# Tuning a minibinder against an inhibitor of vertebrate lysozyme

Our target is the inhibitor of vertebrate lysozyme from Methyloceanibacter superfactus, or possibly one domain of it. The site we care about combines strands bearing aromatic and aliphatic side chains with neighboring loops and helices, including an acidic patch.

The target sequence: MLAGETPPEWVTTFGATLDGPPTPTIPVPLDGETYTLGFTCKANDCEANQLYVLFAPQARDAWGMLASPEGISWLGRPNKRIQDAITDALRK

Our starting binder, 87 residues long: SLAFLHGAPKPFFLYLLEEPPKSLKETEEIVSEIAKERGYSKEELKRRLKIAEKNAESPPFKDDKEIQEQVKNLRKAVEEYIKKNNQ

This is the structural model for those sequences.
Amino acid sequence: MLAGETPPEWVTTFGATLDGPPTPTIPVPLDGETYTLGFTCKANDCEANQLYVLFAPQARDAWGMLASPEGISWLGRPNKRIQDAITDALRK
Amino acid sequence: SLAFLHGAPKPFFLYLLEEPPKSLKETEEIVSEIAKERGYSKEELKRRLKIAEKNAESPPFKDDKEIQEQVKNLRKAVEEYIKKNNQ
């Protein structure tokens, strides 16, 4: 699974289980639609390894903010508007 | 916060994003509360600080003056806590 590759295994495992949304989640209003922000983390070091995932309605798109010891990594190449939607939702 | 709803401890960097402390003194209070609540050793505090600094160096945060000031206060607060608790 991590045979010399990134992303981290716990992120890859989360992606494989996205068939069921993580609960609880919070709503994120964006462009007149309701997006959904979910959360997961690395089990053995959750405080240092957290992933926030923003889902478009019907889960038609998803973007992530990975906070890890390597820094902040943006998954799914979100543009600035999506990045701001994630960080603004954290501030509330 | 969302991390709290999942029962997850909030890293220092996300504290700065969610509810930025208004002063160095508030930052010191937060560091002390977290260190005592979570039982952090001196080495764990240093590790957590370095992670927050690395997160703050990442775009788009690295160009945010308020976030950079908050991380400077965080460093000062951690260094002060460690100094007080080396005795």

At the outset, the binder's first helix lies against target Phe39, its arginines pair with target Asp45 and Glu47, and a later loop covers target Ile72 and Trp74. Every structure and binding outcome here is a computer prediction rather than a measurement. Each change is made to the best design so far, initially this starting binder.

## 1. His6Gln

Binder His6, in the first helix, touches target Thr23, Pro24 and Phe39 and hydrogen-bonds to the Pro24 backbone. We assess His6Gln, and its predicted binding is weaker than the starting design's.

Glutamine keeps Pro24 and Phe39 but loses Thr23 and the hydrogen bond, while binder Arg48 loses its salt bridge to target Asp45. Those losses may account for the drop.

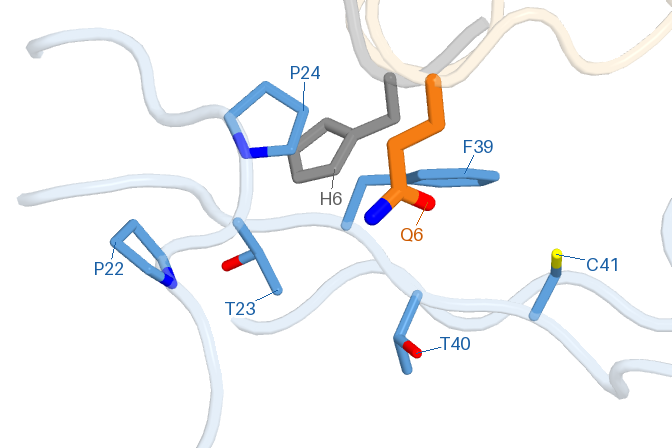
His6Gln near target Thr23, Pro24 and Phe39, with the old side chain gray, the new one orange and target residues blue. Dashes in these pictures mark polar contacts in a single prediction; the discussion ignores those that don't recur across predictions.

## 2. Pro60Leu

Binder Pro60 sits in a loop, resting against target Trp74. Pro60Leu is predicted to be highly unfavorable for binding.

The binder can no longer be placed reliably. Proline's ring restricts the backbone, so it plausibly holds this loop in shape.

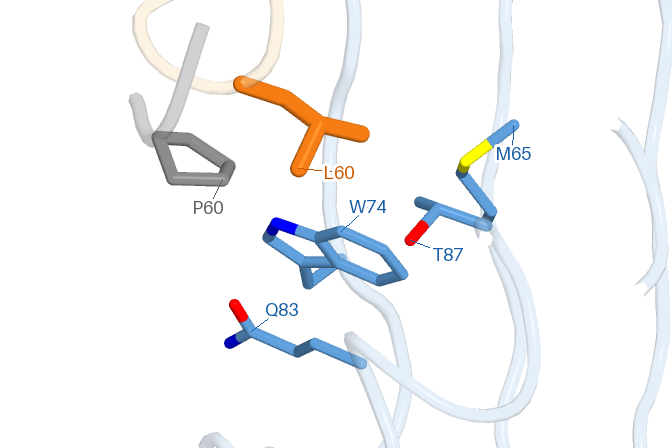
Pro60Leu with target Met65, Trp74, Gln83 and Thr87.

## 3. Lys10Leu

Binder Lys10, in the loop after the first helix, only grazes target Glu47. As a result of Lys10Leu, predicted affinity falls sharply.

No dependable bound arrangement emerges. A positive charge may help near the acidic patch, but so faint a contact hardly explains the loss.

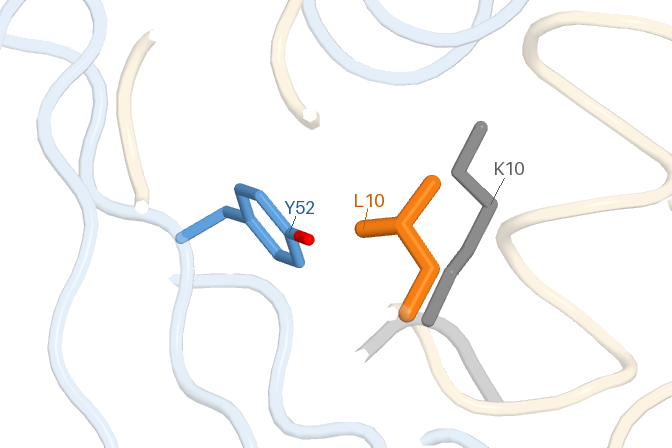
Lys10Leu with target Tyr52.

## 4. Asp64Glu

Binder Asp64 is a loop residue with no consistent target contact. The computed affinity conferred by Asp64Glu trails the starting design's by a wide margin.

The binder's placement becomes uncertain, although the side chain gains just one carbon. The contacts offer no explanation.

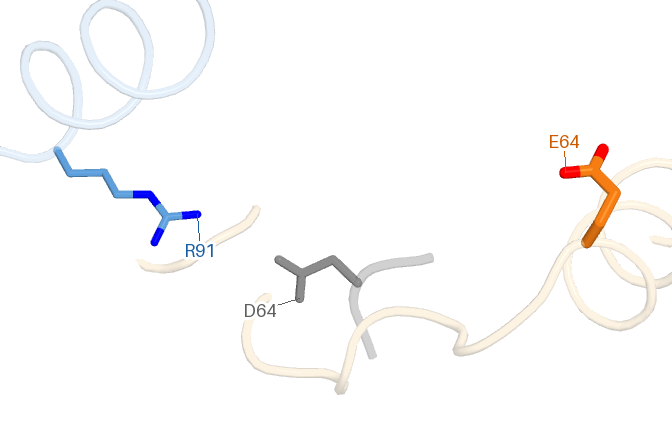
Asp64Glu near target Arg91, with the variant laid onto the earlier design's pose.

## 5. Pro11Tyr

Binder Pro11, in the loop before the second helix, lies against target Glu47 and Gln50. Pro11Tyr leads to a large predicted loss of affinity.

There is no trustworthy complex to inspect. The loop may depend on proline's compact, constrained shape.

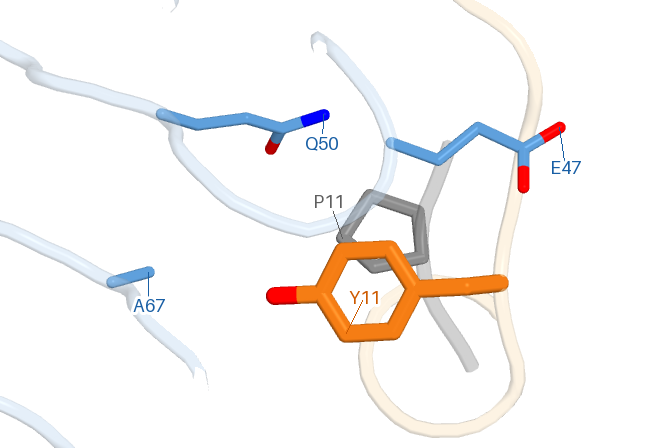
Pro11Tyr with target Glu47, Gln50 and Ala67.

## 6. Arg38His

Binder Arg38, in the third helix, forms a salt bridge with target Glu47. The Arg38His form is predicted to grip the target about as tightly as the starting design, which we keep.

Histidine makes no lasting contact, and the binder shifts. Its His6 and Ala8 reach target Thr40 and Cys46 respectively, while its Leu2 leaves target Thr25, Leu37 and Gly38. The gains may offset the losses.

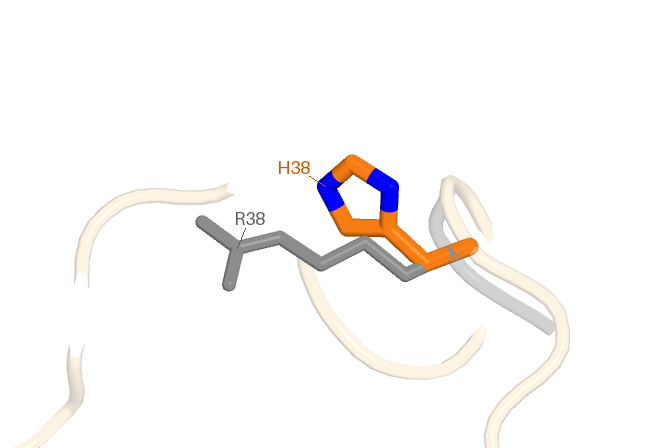
Arg38His, with the old binder laid onto the new pose and no target residue close enough to draw.

## 7. Asn55Gln

Binder Asn55, in the fourth helix, touches target Gly71 and Ile72. When we assess Asn55Gln, its modelled binding is stronger than the starting design's. We carry this change forward.

Glutamine keeps those contacts and adds a hydrogen bond to the backbone of target Ser68, probably because its extra carbon brings the amide within reach. Elsewhere, binder Leu2 picks up target Pro24, while binder His6 loses its hydrogen bond there.

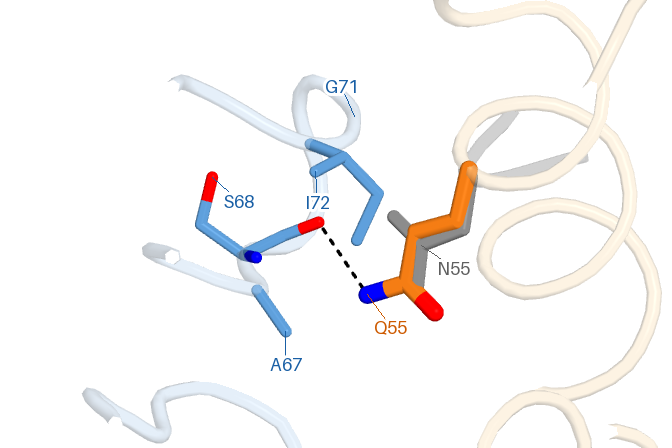
Asn55Gln with target Ala67, Ser68, Gly71 and Ile72.

## 8. Ser58Ala

Binder Ser58, in a loop, nestles against target Ile72 and hydrogen-bonds to its backbone. Ser58Ala has essentially no predicted effect on binding, so serine stays.

Alanine still touches Ile72 but gives up the hydrogen bond, suggesting that the hydroxyl is dispensable.

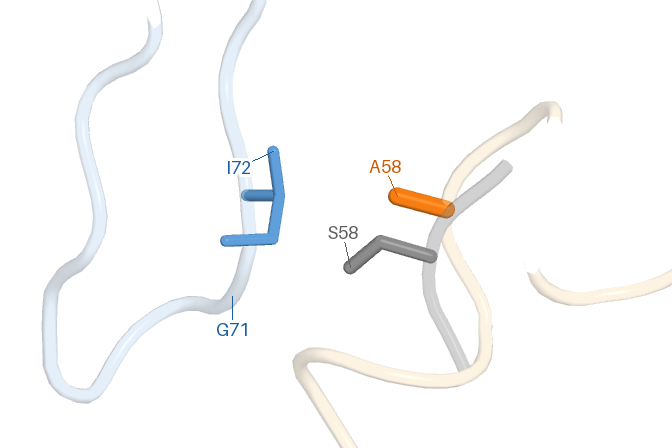
Ser58Ala beside target Gly71 and Ile72.

## 9. Ile51Thr

Binder Ile51, in the fourth helix, leans on target Pro69. With Ile51Thr, expected affinity roughly holds, and we keep isoleucine.

Threonine touches Pro69 too. Both side chains branch close to the backbone, and the smaller, more polar one seems sufficient.

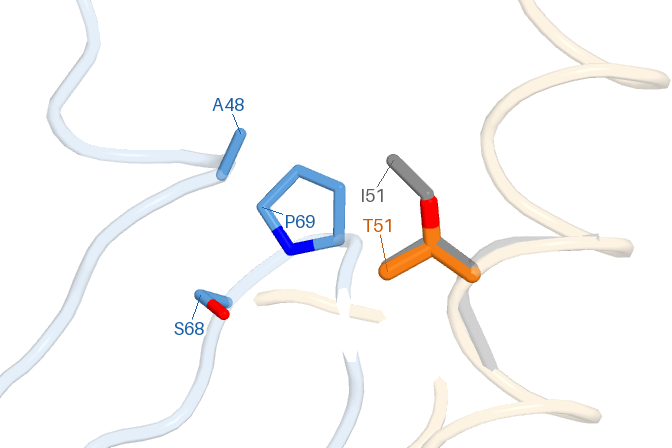
Ile51Thr with target Ala48, Ser68 and Pro69.

## 10. Pro11Phe

In the best design so far, binder Pro11 contacts target Gln50. The predicted affinity conferred by Pro11Phe trails that design's.

Phenylalanine meets target Glu47 and Ala48 instead. Binder Leu2 also loses target Thr25, and binder Ala3 loses target Phe39. Replacing proline may reshape the loop and disturb the preceding helix.

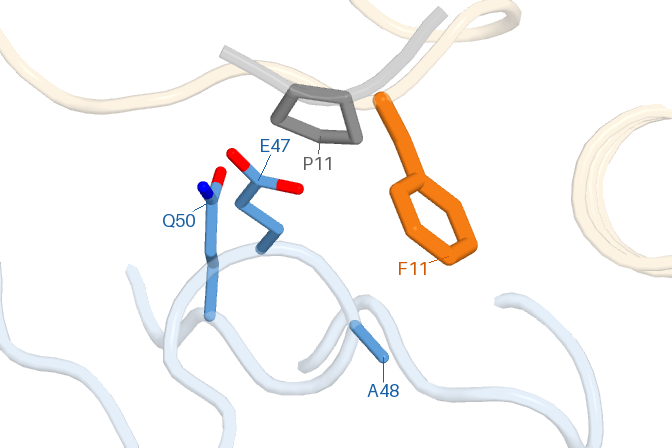
Pro11Phe with target Glu47, Ala48 and Gln50.

## 11. Ser58Leu

We return to binder Ser58 and its hydrogen bond to target Ile72. Ser58Leu brings a steep loss of computed affinity.

No convincing binding position remains. Since alanine is tolerated, the likely problem is leucine's bulk so close to the target's backbone.

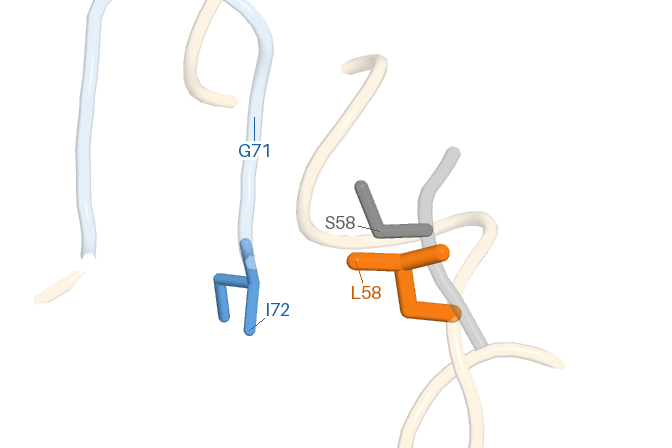
Ser58Leu beside target Gly71 and Ile72.

## 12. Pro11Lys

Next we revisit binder Pro11, next to target Gln50. The Pro11Lys form is predicted to grip far less tightly than the best design so far.

Lysine finds no stable partner, and the binder moves, its Leu2 trading target Pro24, Thr25 and Leu37 for Leu90. Aromatic and charged replacements both suffer, which points toward proline's own geometry.

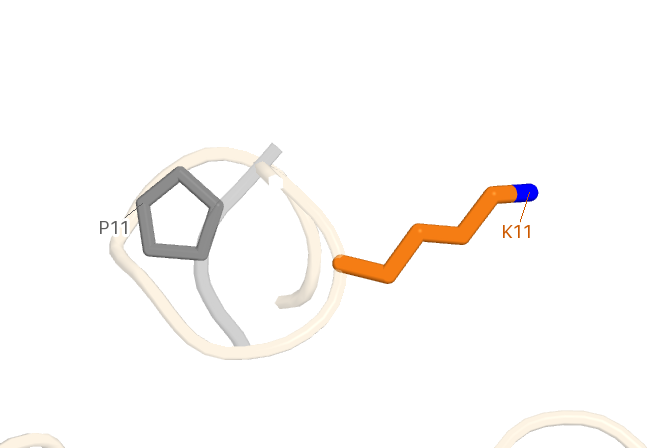
Pro11Lys, with the old binder laid onto the new pose and no target residue near enough to show.

## 13. Leu2Phe

Binder Leu2, in the first helix, lies across target Pro24, Thr25, Leu37, Gly38, Phe39 and Tyr52. We assess Leu2Phe, and its predicted binding is on par with the best design so far. Leucine stays.

The ring reaches target Ile26 and Leu90 but leaves Pro24. Binder Glu18 gains target Arg91, and binder Ala3 loses Phe39. This broad, largely hydrophobic surface apparently accepts either side chain.

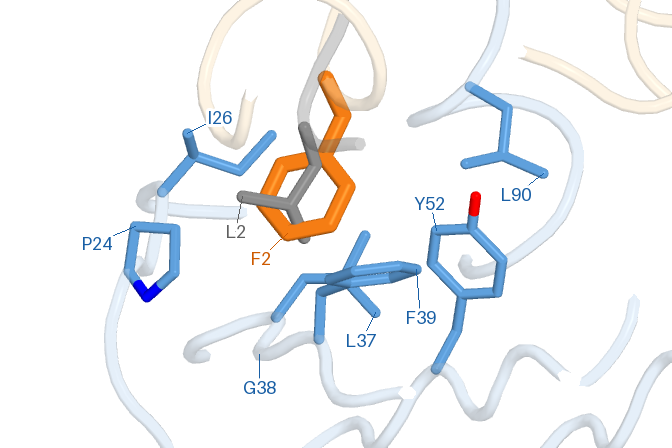
Leu2Phe among target Ile26, Leu37, Phe39, Tyr52 and Leu90.

## 14. His6Met

Binder His6 now touches target Pro24 and Phe39 without a hydrogen bond. His6Met is predicted to be about neutral, and we keep histidine.

Methionine preserves those contacts. Its nonpolar chain may suit these rings better than glutamine does, although that earlier change was made before Asn55Gln.

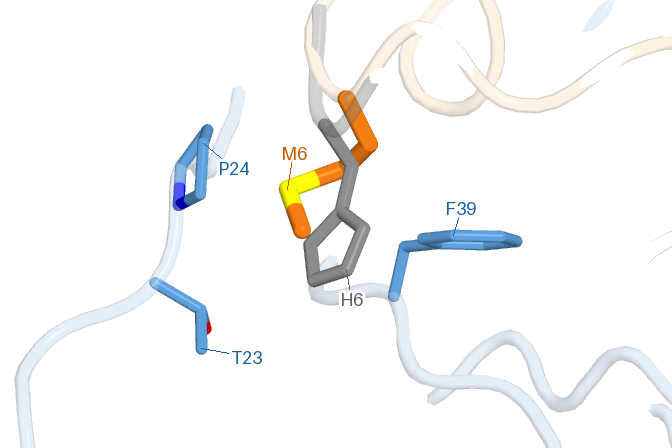
His6Met with target Thr23, Pro24 and Phe39.

## 15. Phe61Tyr

Binder Phe61 reaches from its loop to target Ile72, Trp74 and Thr87. As a result of Phe61Tyr, modelled affinity decreases.

Tyrosine loses Trp74. Binder Ile51 gains target Ala48, but binder Leu2 loses target Pro24, Thr25 and Tyr52. The added hydroxyl may fit this mostly nonpolar patch poorly and nudge the binder aside.

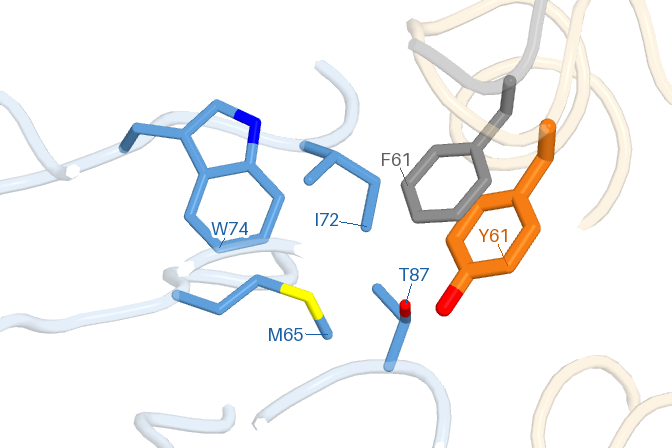
Phe61Tyr with target Met65, Ile72, Trp74 and Thr87.

## 16. Pro60Asp

Back to binder Pro60, against target Trp74. The expected affinity conferred by Pro60Asp falls short of the best design so far.

Aspartate touches Trp74 and even hydrogen-bonds to it. However, binder Pro59 loses its backbone hydrogen bond to that tryptophan, and binder Phe61 loses contact with it. As with leucine, removing proline probably unsettles the loop.

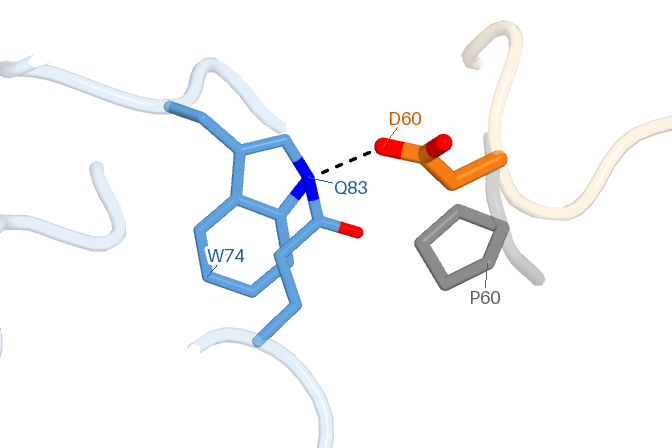
Pro60Asp with target Trp74 and Gln83.

## 17. Pro9Met

Binder Pro9, in the loop after the first helix, touches target Glu47 and hydrogen-bonds through its backbone to target Gln50. Pro9Met yields a predicted affinity loss.

Methionine keeps Glu47 but loses the hydrogen bond. Binder His6 gains a hydrogen bond to target Tyr52, while binder Leu2 and Ala3 leave target Phe39. This proline may position both loop and helix.

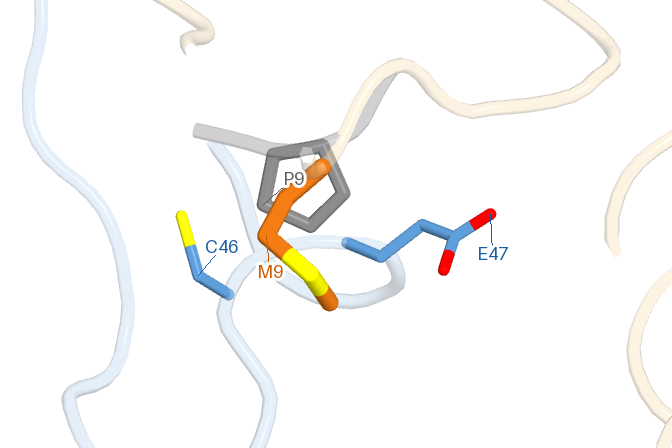
Pro9Met with target Cys46 and Glu47.

## 18. Glu18Ala

Binder Glu18, in the second helix, rests against target Leu90. The Glu18Ala form is predicted to grip more tightly than the best design so far, and we keep it.

Alanine still touches Leu90. Binder Leu14 gains target Ala67, and binder His6 regains its hydrogen bond to target Pro24, which binder Leu2 releases. Removing a long, charged side chain beside a leucine may let the helix settle more snugly.

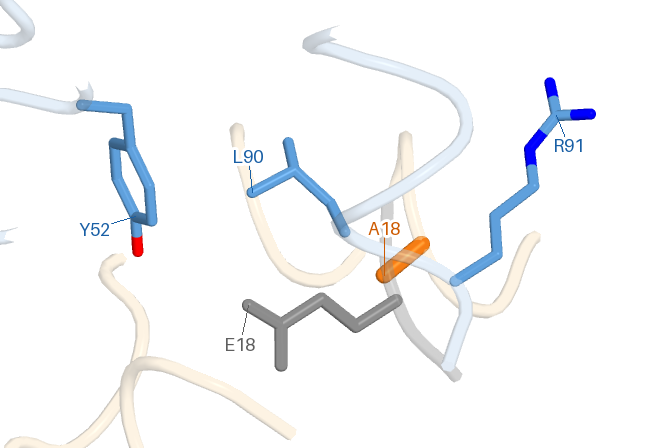
Glu18Ala with target Tyr52, Leu90 and Arg91.

## What this target wants from a binder

The best design overall carries Asn55Gln and Glu18Ala. Its predicted binding is far better than the starting design's, and its interface is modelled with confidence.

Its sequence: SLAFLHGAPKPFFLYLLAEPPKSLKETEEIVSEIAKERGYSKEELKRRLKIAEKQAESPPFKDDKEIQEQVKNLRKAVEEYIKKNNQ

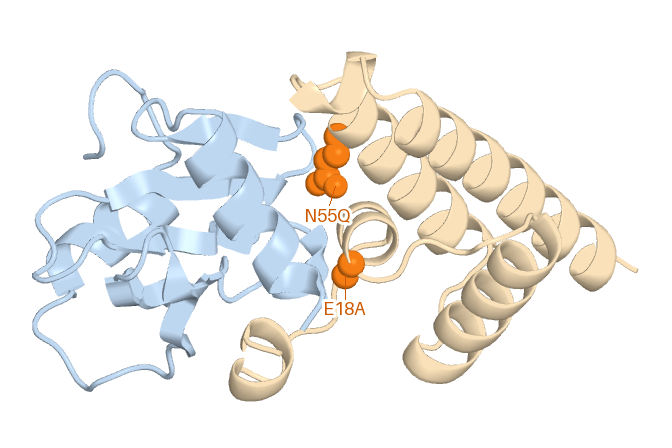
The final complex, with the target pale blue, the binder pale orange and the side chains changed by Glu18Ala and Asn55Gln as orange spheres.

The predictions favor hydrophobic packing supported by well-shaped loops. Around target Phe39, binder position 2 takes leucine or phenylalanine, and position 6 takes histidine or methionine. Against target Ile72 and Trp74, they favor phenylalanine at binder position 61 and a small residue at 58. Binder prolines 9, 11 and 60 outperform every replacement tried.

They also favor glutamine at binder position 55, reaching the backbone of target Ser68, and alanine at 18, beside target Leu90. Binder Arg38, Arg47 and Arg48 complement the target's acidic Asp45 and Glu47, though Arg38 appears replaceable and the others are untested.

Finally, the predictions discourage bulk at binder position 58, a hydroxyl on the ring at 61, and glutamine at 6. They also favor keeping binder Lys10 and Asp64: even a residue with little or no target contact can be costly to change.